# Editing a minibinder against succinate dehydrogenase assembly factor 1A

The target is mitochondrial succinate dehydrogenase assembly factor 1A from Dictyostelium discoideum.

Target sequence: MNTTPIRHSGLQKAVLSLYRSFLRVSNKKEMDNPSSSISNYIKTQFRLKATTIQKRDINKIESLLVKGKRQLEQIQDPEFSGFAVFTPKSK

Starting binder: SPEERRMKLLESNNRDMARGGRLYGESEEEAREVNREDLREVAPDLSDEQIEAIVDKVIKEVYG

Computed backbone of the complex, before any changes:
């Protein structure tokens, strides 16, 4: 079984690609508005998910990719007012 | 200065892209190409020499 329908490496590449798309968009917004913290929020969320979500949970990863793609489209909308701005806190 | 702030943001973003690549198993060579392409897209006014200086610094910090 050399090709798997699960495509673990494909999902990991998709996560990385989506992350980089978010970084690119947030960097542009931060240059246009120096008080923006979208980039920091995105970095924090990526690191948290990358270290806590197990690679074995294919369904959870796919759900996050769908939601992340939709959020990326929202950020690119000129009427987008931003996510709630916060930093991760201890439990 | 505004230009110093911009260059710091560009470098910081480029570093984050490389860190993502290392976390997910990209080779150093792949990460260099991704980092170059991103800088050309987000900062088309940078010269090739400026791009290579940033990429070299960032890749050494992350992969090195």
């Amino acid at each position: 079984m050399n090709t798997t329908p699960i495509r673990h490496s494909g999902l990991q590449k998709a996560v990385l690609s989506l992350y980089r798309s978010f970084l690119r968009v947030s960097n542009k917004k931060e240059m246009d508005n120096p008080s923006s913290s979208i980039s920091n929020y995105i970095k924090t969320q990526f690191r948290l998910k990358a270290t806590t979500i197990q690679k074995r949970d294919i369904n959870k990863i796919e759900s996050l990719l769908v939601k992340g793609k939709r959020q990326l489209e929202q950020i690119q909308d000129p009427e987008f007012s931003g996510f709630a701005v916060f930093t991760p806190k201890s439990k | 200065s505004p230009e110093e702030r911009r260059m710091k943001l560009l470098e910081s973003n480029n570093r984050d892209m490389a860190r993502g690549g290392r976390l997910y198993g990209e080779s150093e060579e792949e990460a260099r190409e991704v980092n170059r392409e991103d800088l050309r897209e987000v900062a088309p006014d940078l010269s090739d020499e400026q791009i290579e200086a940033i990429v070299d610094k960032v890749i050494k910090e992350v992969y090195g």

All structures and binding changes here are computed by a model that judges predicted interfaces, and none is measured.

## Gly20→Ile, Tyr24→Trp, Glu41→Tyr

What happens when three binder side chains grow: Tyr24, which rests on target Gln12, Val15, Leu16 and Phe46, and Gly20 and Glu41, which only graze the target?

The mutant is a poorer predicted binder and is dropped. Trp24 leaves target Phe46 and reaches Ile53, Lys55 and Ile61, while Ile20 meets target Leu16, Tyr19 and Ala50. The added bulk may shift the first helix.

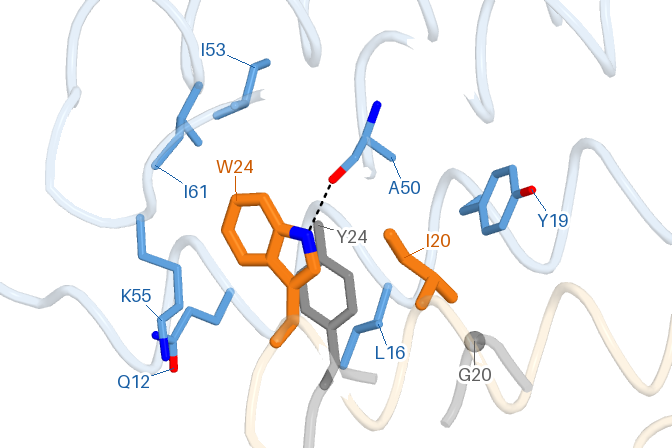
Tyr24→Trp and Gly20→Ile near target Leu16, Tyr19 and Ile53, with old side chains gray, new ones orange and target residues blue. Throughout, dashed lines are the polar contacts of just the one model drawn; the text follows the consensus of the predictions, so the two can differ.

## Leu10→Ile, Glu41→Tyr

What comes of reshaping binder Leu10, which lies against target Met31, while making Glu41, just within reach of target Arg24, aromatic?

Predicted binding is about the same, so the starting design stays. Ile10 keeps the Met31 contact, and Tyr41 lies along target Arg24 and Lys28. Contacts lost elsewhere may offset that extra packing.

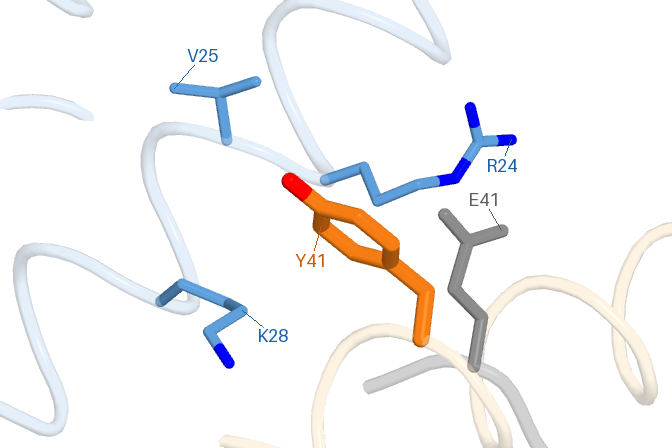
Glu41→Tyr beside target Arg24, Val25 and Lys28.

## Tyr24→Phe, Asp38→Tyr, Glu41→Asp

How does the binder fare if Tyr24 loses its hydroxyl, Glu41 shortens, and Asp38, salt-bridged to target Arg24, becomes tyrosine?

The set is predicted to be harmless but is not kept. Tyr38 touches target Leu23 and Arg24 and hydrogen-bonds to Asn27. Asp41 pairs with target Arg24 and Lys28, perhaps replacing the lost bridge.

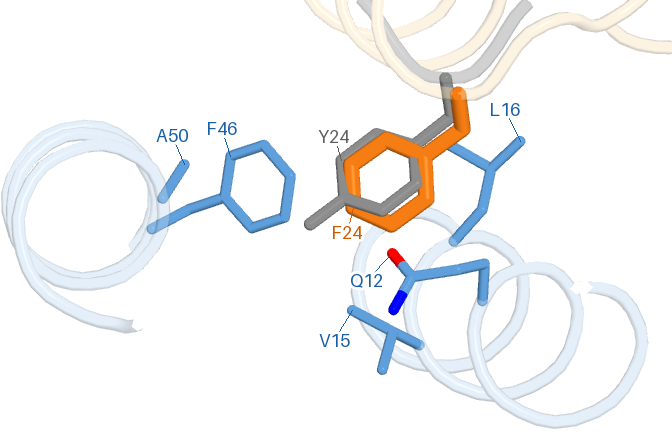
Tyr24→Phe among target Gln12, Val15, Leu16 and Phe46.

## Leu9→Tyr, Tyr24→Gln

What if binder Leu9, against target Glu30 and Met31, gains a ring while Tyr24 gives up the one facing target Val15 and Phe46?

The calculation disfavors this mutant. Tyr9 hydrogen-bonds to target Glu30, but Gln24 no longer reaches Val15. A polar side chain probably covers this largely hydrophobic patch less well, though either edit could be responsible.

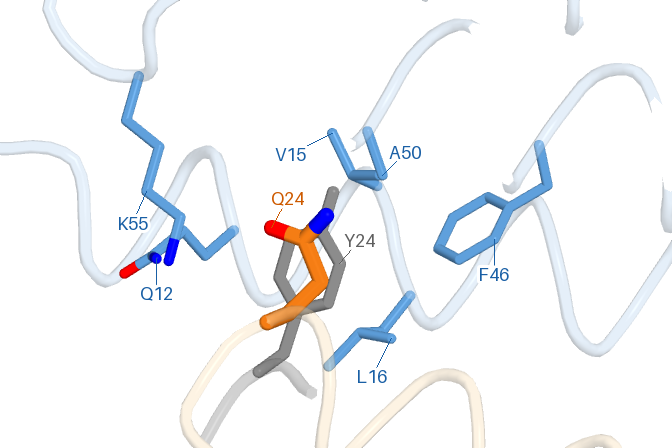
Tyr24→Gln near target Gln12, Val15, Leu16 and Phe46.

## Met17→Ala, Leu23→Glu, Glu26→Tyr

Binder Met17 lies across target Arg20, Leu23 and Arg24, the binder's own Leu23 brushes target Phe46 and Ala50, and its loop residue Glu26 pairs with target Arg20. What does replacing all three do?

It brings a large predicted loss. The model cannot place the binder reliably, so there are no new contacts to interpret. Removing both packing and charge pairing around Arg20 is a plausible cause.

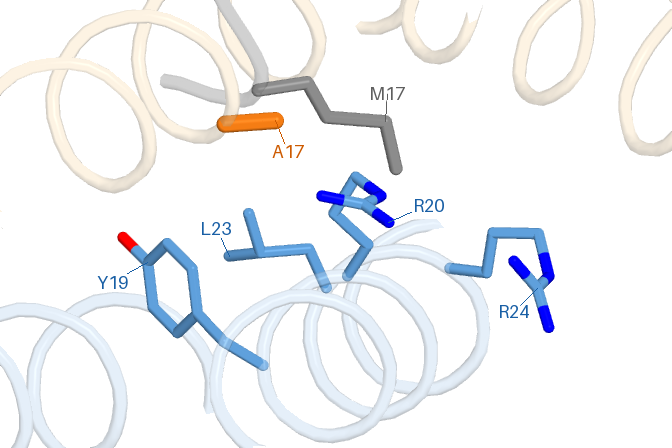
Met17→Ala with target Arg20, Leu23 and Arg24.

## Asp16→Ala

Binder Asp16, in the first helix, touches target Leu23 and forms a salt bridge with Lys43. What does alanine do here?

Predicted binding is stronger, and this becomes the best design so far. Ala16 still touches both residues, binder Ser12 now hydrogen-bonds to Lys43, and binder Glu41 pairs with target Lys28. Alanine probably suits the helix better and avoids the cost of partly burying a charge.

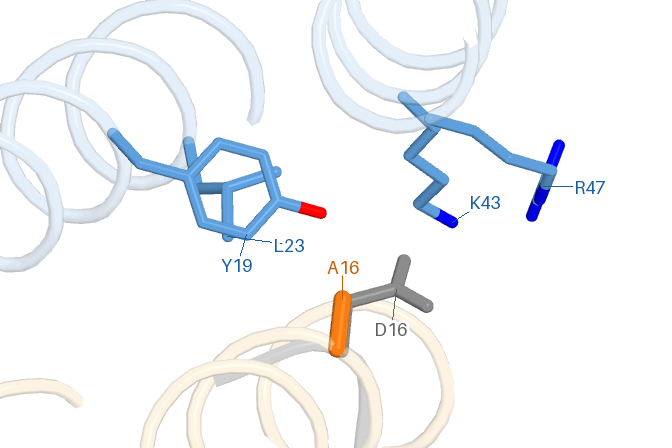
Asp16→Ala near target Tyr19, Leu23 and Lys43.

## Gly20→Ala, Tyr24→Phe, Ala31→Ser

Binder Gly20 skims target Leu16, Tyr19 and Arg20, Tyr24 covers the hydrophobic patch, and Ala31, in the second helix, has no lasting target contact. How do three small edits there add up?

They give a slight predicted loss and are set aside. Ala20 settles on target Tyr19 and Phe24 holds the patch, but the start of the first helix loses touch with target Met31 and Pro34, which may explain the dip.

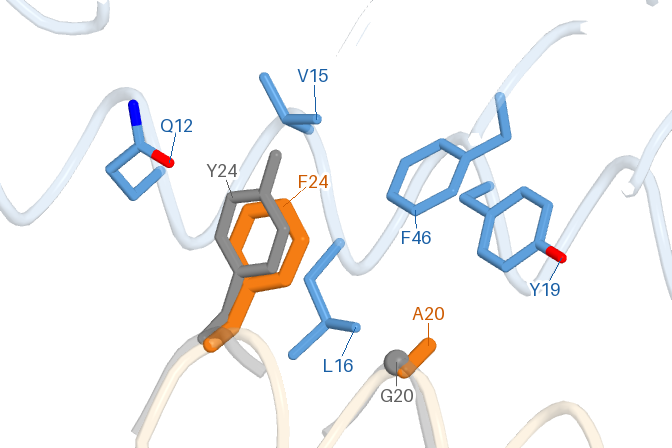
Tyr24→Phe and Gly20→Ala near target Leu16, Tyr19 and Phe46.

## Tyr24→Phe

What is the effect of removing only the hydroxyl of binder Tyr24, whose ring contacts target Gln12, Val15, Leu16 and Phe46?

The calculation sees little difference, and the best design so far stands. Phe24 retains those partners, suggesting that the ring matters more than the hydroxyl.

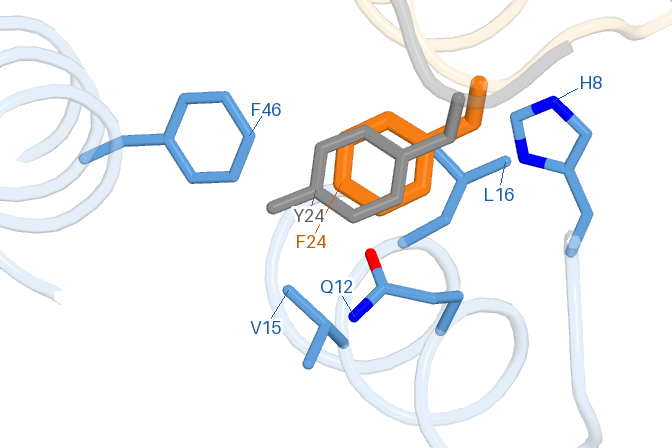
Tyr24→Phe with target His8, Gln12, Val15, Leu16 and Phe46.

## Arg5→Phe, Ala31→Ser

What follows when binder Arg5, which leans on target Pro34, turns aromatic and Ala31, off the interface, turns polar?

This mutant is a far poorer predicted binder, with no dependable placement on the target. Contacts cannot explain the result. Serine might unsettle the second helix, but its effect is not isolated.

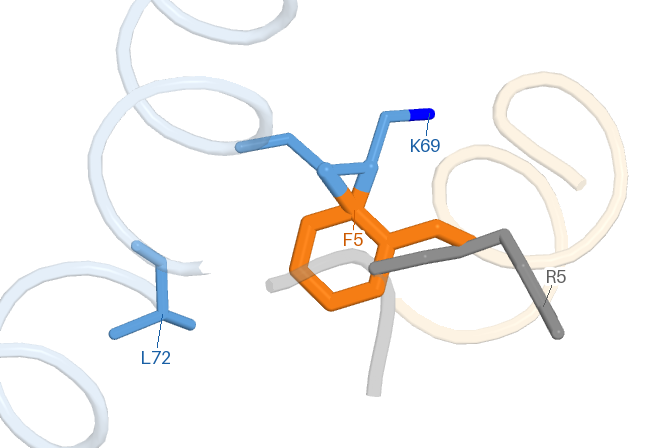
Arg5→Phe near target Lys69 and Leu72, with the old binder laid onto the new pose.

## Gly20→Ala, Tyr24→Phe, Asp38→Ser

Suppose binder Gly20 and Tyr24, beside target Tyr19 and Phe46, change along with Asp38, the salt-bridge partner of target Arg24. What results?

The calculation slightly favors the mutant, making it the best design so far. Ala20 contacts target Tyr19 and Phe46, Ser38 hydrogen-bonds to Arg24, and binder Asn13 gains hydrogen bonds to target Ser39 and Lys43. Since Tyr24→Phe alone is neutral, the benefit probably involves one or both of the other edits.

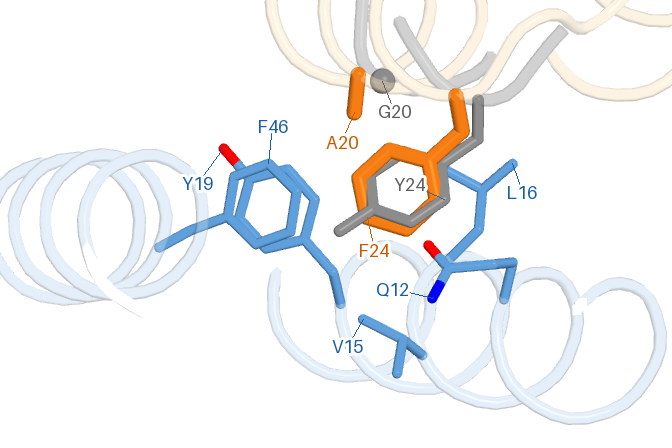
Tyr24→Phe and Gly20→Ala beside target Val15, Tyr19 and Phe46.

## Arg5→Phe, Ala16→Pro

Binder Arg5 now hydrogen-bonds to the backbone of target Pro34, and binder Ala16 sits against target Lys43. How do phenylalanine and proline compare?

Predicted binding is much weaker. Phe5 finds no stable partner, Pro16 touches target Leu23, and binder Ser12 and Asn13 lose their side-chain hydrogen bonds to Lys43. Proline lacks the backbone hydrogen a helix needs, so distortion is a likely cause.

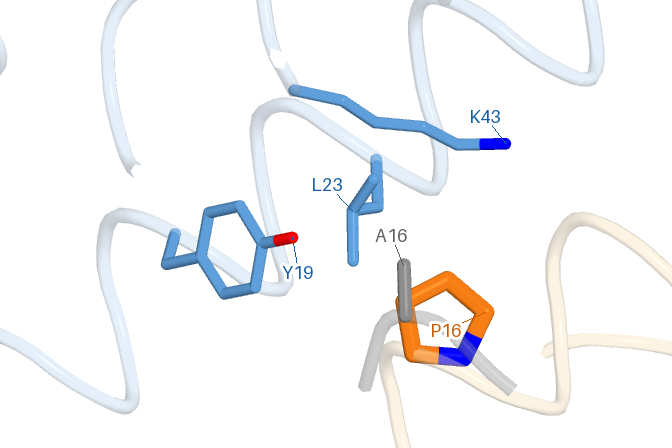
Ala16→Pro near target Tyr19, Leu23 and Lys43.

## Arg5→Phe, Lys8→Arg

What if the same edit to binder Arg5, at target Pro34, comes instead with a change to Lys8, which makes no consistent target contact?

The pair is predicted to be helpful and joins the best design so far. Phe5 rests on Pro34, while Arg8 stays off the target. Aromatic rings often pack well against proline, but Phe5 also appears in two large predicted losses, so any benefit seems to depend on context. Neither edit earns the credit alone.

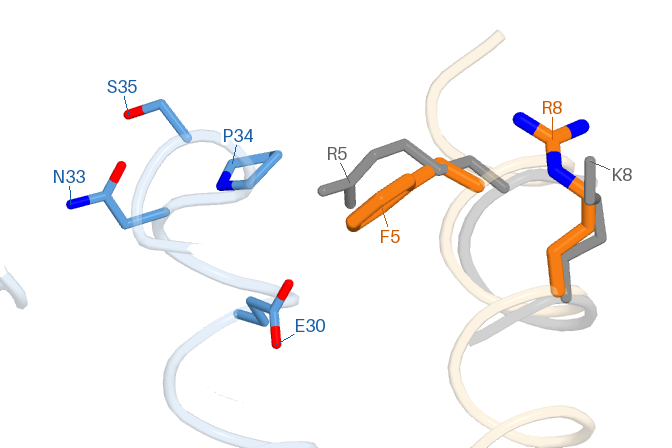
Arg5→Phe and Lys8→Arg with target Glu30, Asn33 and Pro34.

## Gln50→Glu, Lys60→Arg

What about binder Gln50 and Lys60, which lie in the third helix without steadily touching the target?

Predicted binding is essentially unchanged, and the edits are not carried forward. The new side chains also stay clear of the target, which probably explains why.

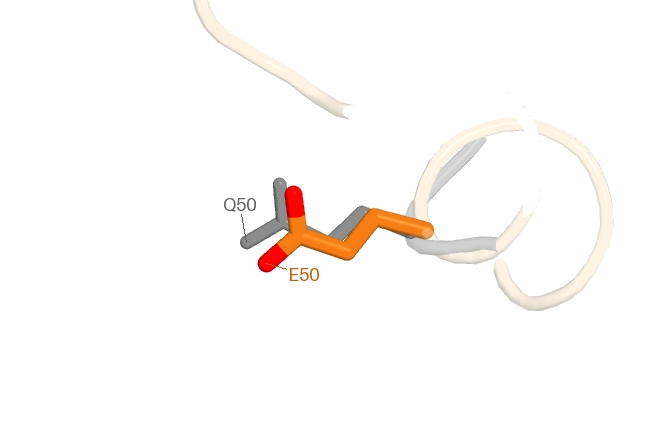
Gln50→Glu, with no target residue close enough to draw.

## Asn13→Ala

Binder Asn13 hydrogen-bonds to target Asn27, Ser39 and Lys43. What does trimming it to alanine do?

The edit is predicted to be harmful, so asparagine stays. Ala13 merely touches Asn27, and binder Phe5 slips off target Pro34. The amide's hydrogen bonds likely help position the first helix.

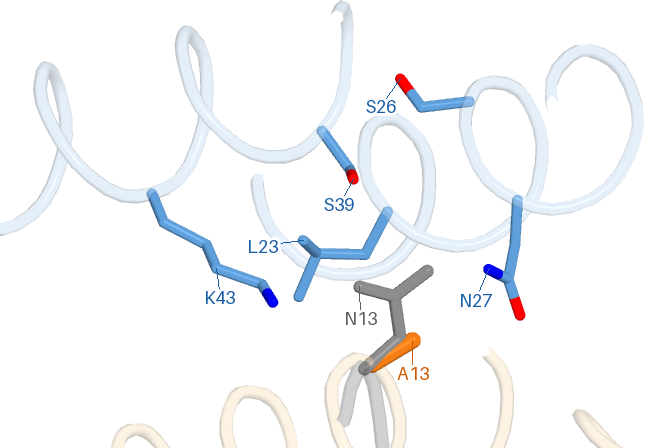
Asn13→Ala among target Asn27, Ser39 and Lys43.

## Phe5→Pro, Met17→Tyr, Ser38→Ala

Binder Phe5 meets target Pro34, Met17 spans target Arg20 and Leu23, and Ser38 hydrogen-bonds to target Arg24. How does changing them together turn out?

The calculation strongly disfavors it. Tyr17 keeps methionine's partners and adds Arg24, but Pro5 loses the target, Ala38 cannot make serine's hydrogen bond, and binder Asn13 loses its bond to target Asn27. These losses may outweigh the added contact, with no single edit clearly to blame.

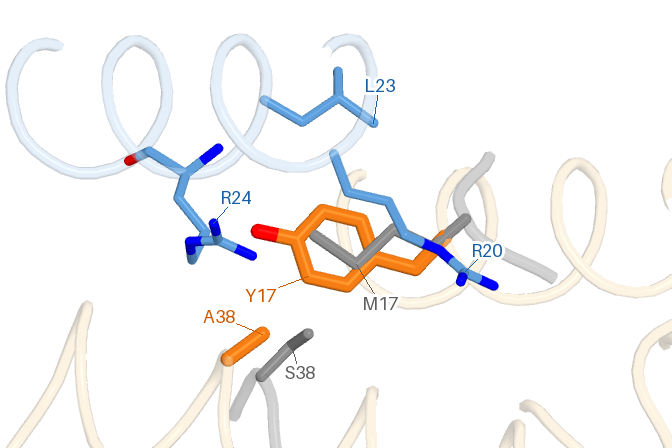
Met17→Tyr and Ser38→Ala near target Arg20, Leu23 and Arg24.

## What does this target want from a binder?

The best design overall carries Arg5→Phe, Lys8→Arg, Asp16→Ala, Gly20→Ala, Tyr24→Phe and Asp38→Ser. It is a far better predicted binder than the start, with moderate confidence in its modelled interface.

Final binder: SPEEFRMRLLESNNRAMARAGRLFGESEEEAREVNRESLREVAPDLSDEQIEAIVDKVIKEVYG

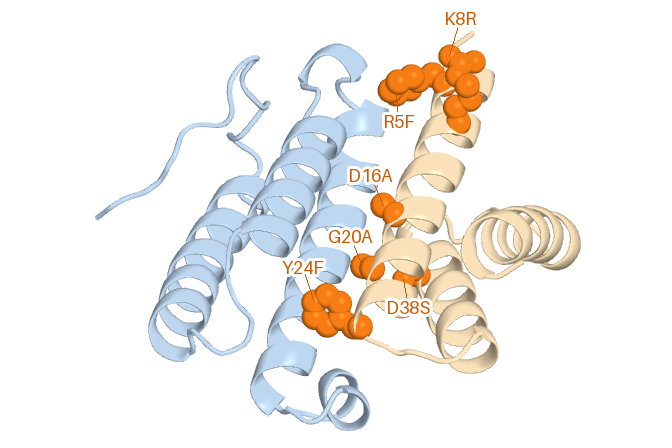
The final complex, with the target pale blue, the binder pale orange and side chains that differ from the start as orange spheres.

The predictions favor a first helix that carries most of the interface. They support phenylalanine or tyrosine at binder position 24 for target Val15, Leu16 and Phe46, asparagine at 13 for target Asn27, Ser39 and Lys43, and alanine over aspartate at 16.

Less directly, combined edits point to alanine at binder position 20 against target Tyr19, Met17 and Glu26 around target Arg20, and, depending on context, Phe5 on target Pro34. In the second helix, polar or acidic side chains at 38 and 41 suit target Arg24.

The calculation disfavors mutants that put proline in the first helix, enlarge positions 20 and 24 together, put glutamine at 24, replace Met17 or carry serine at 31, although each of these is seen only alongside other edits.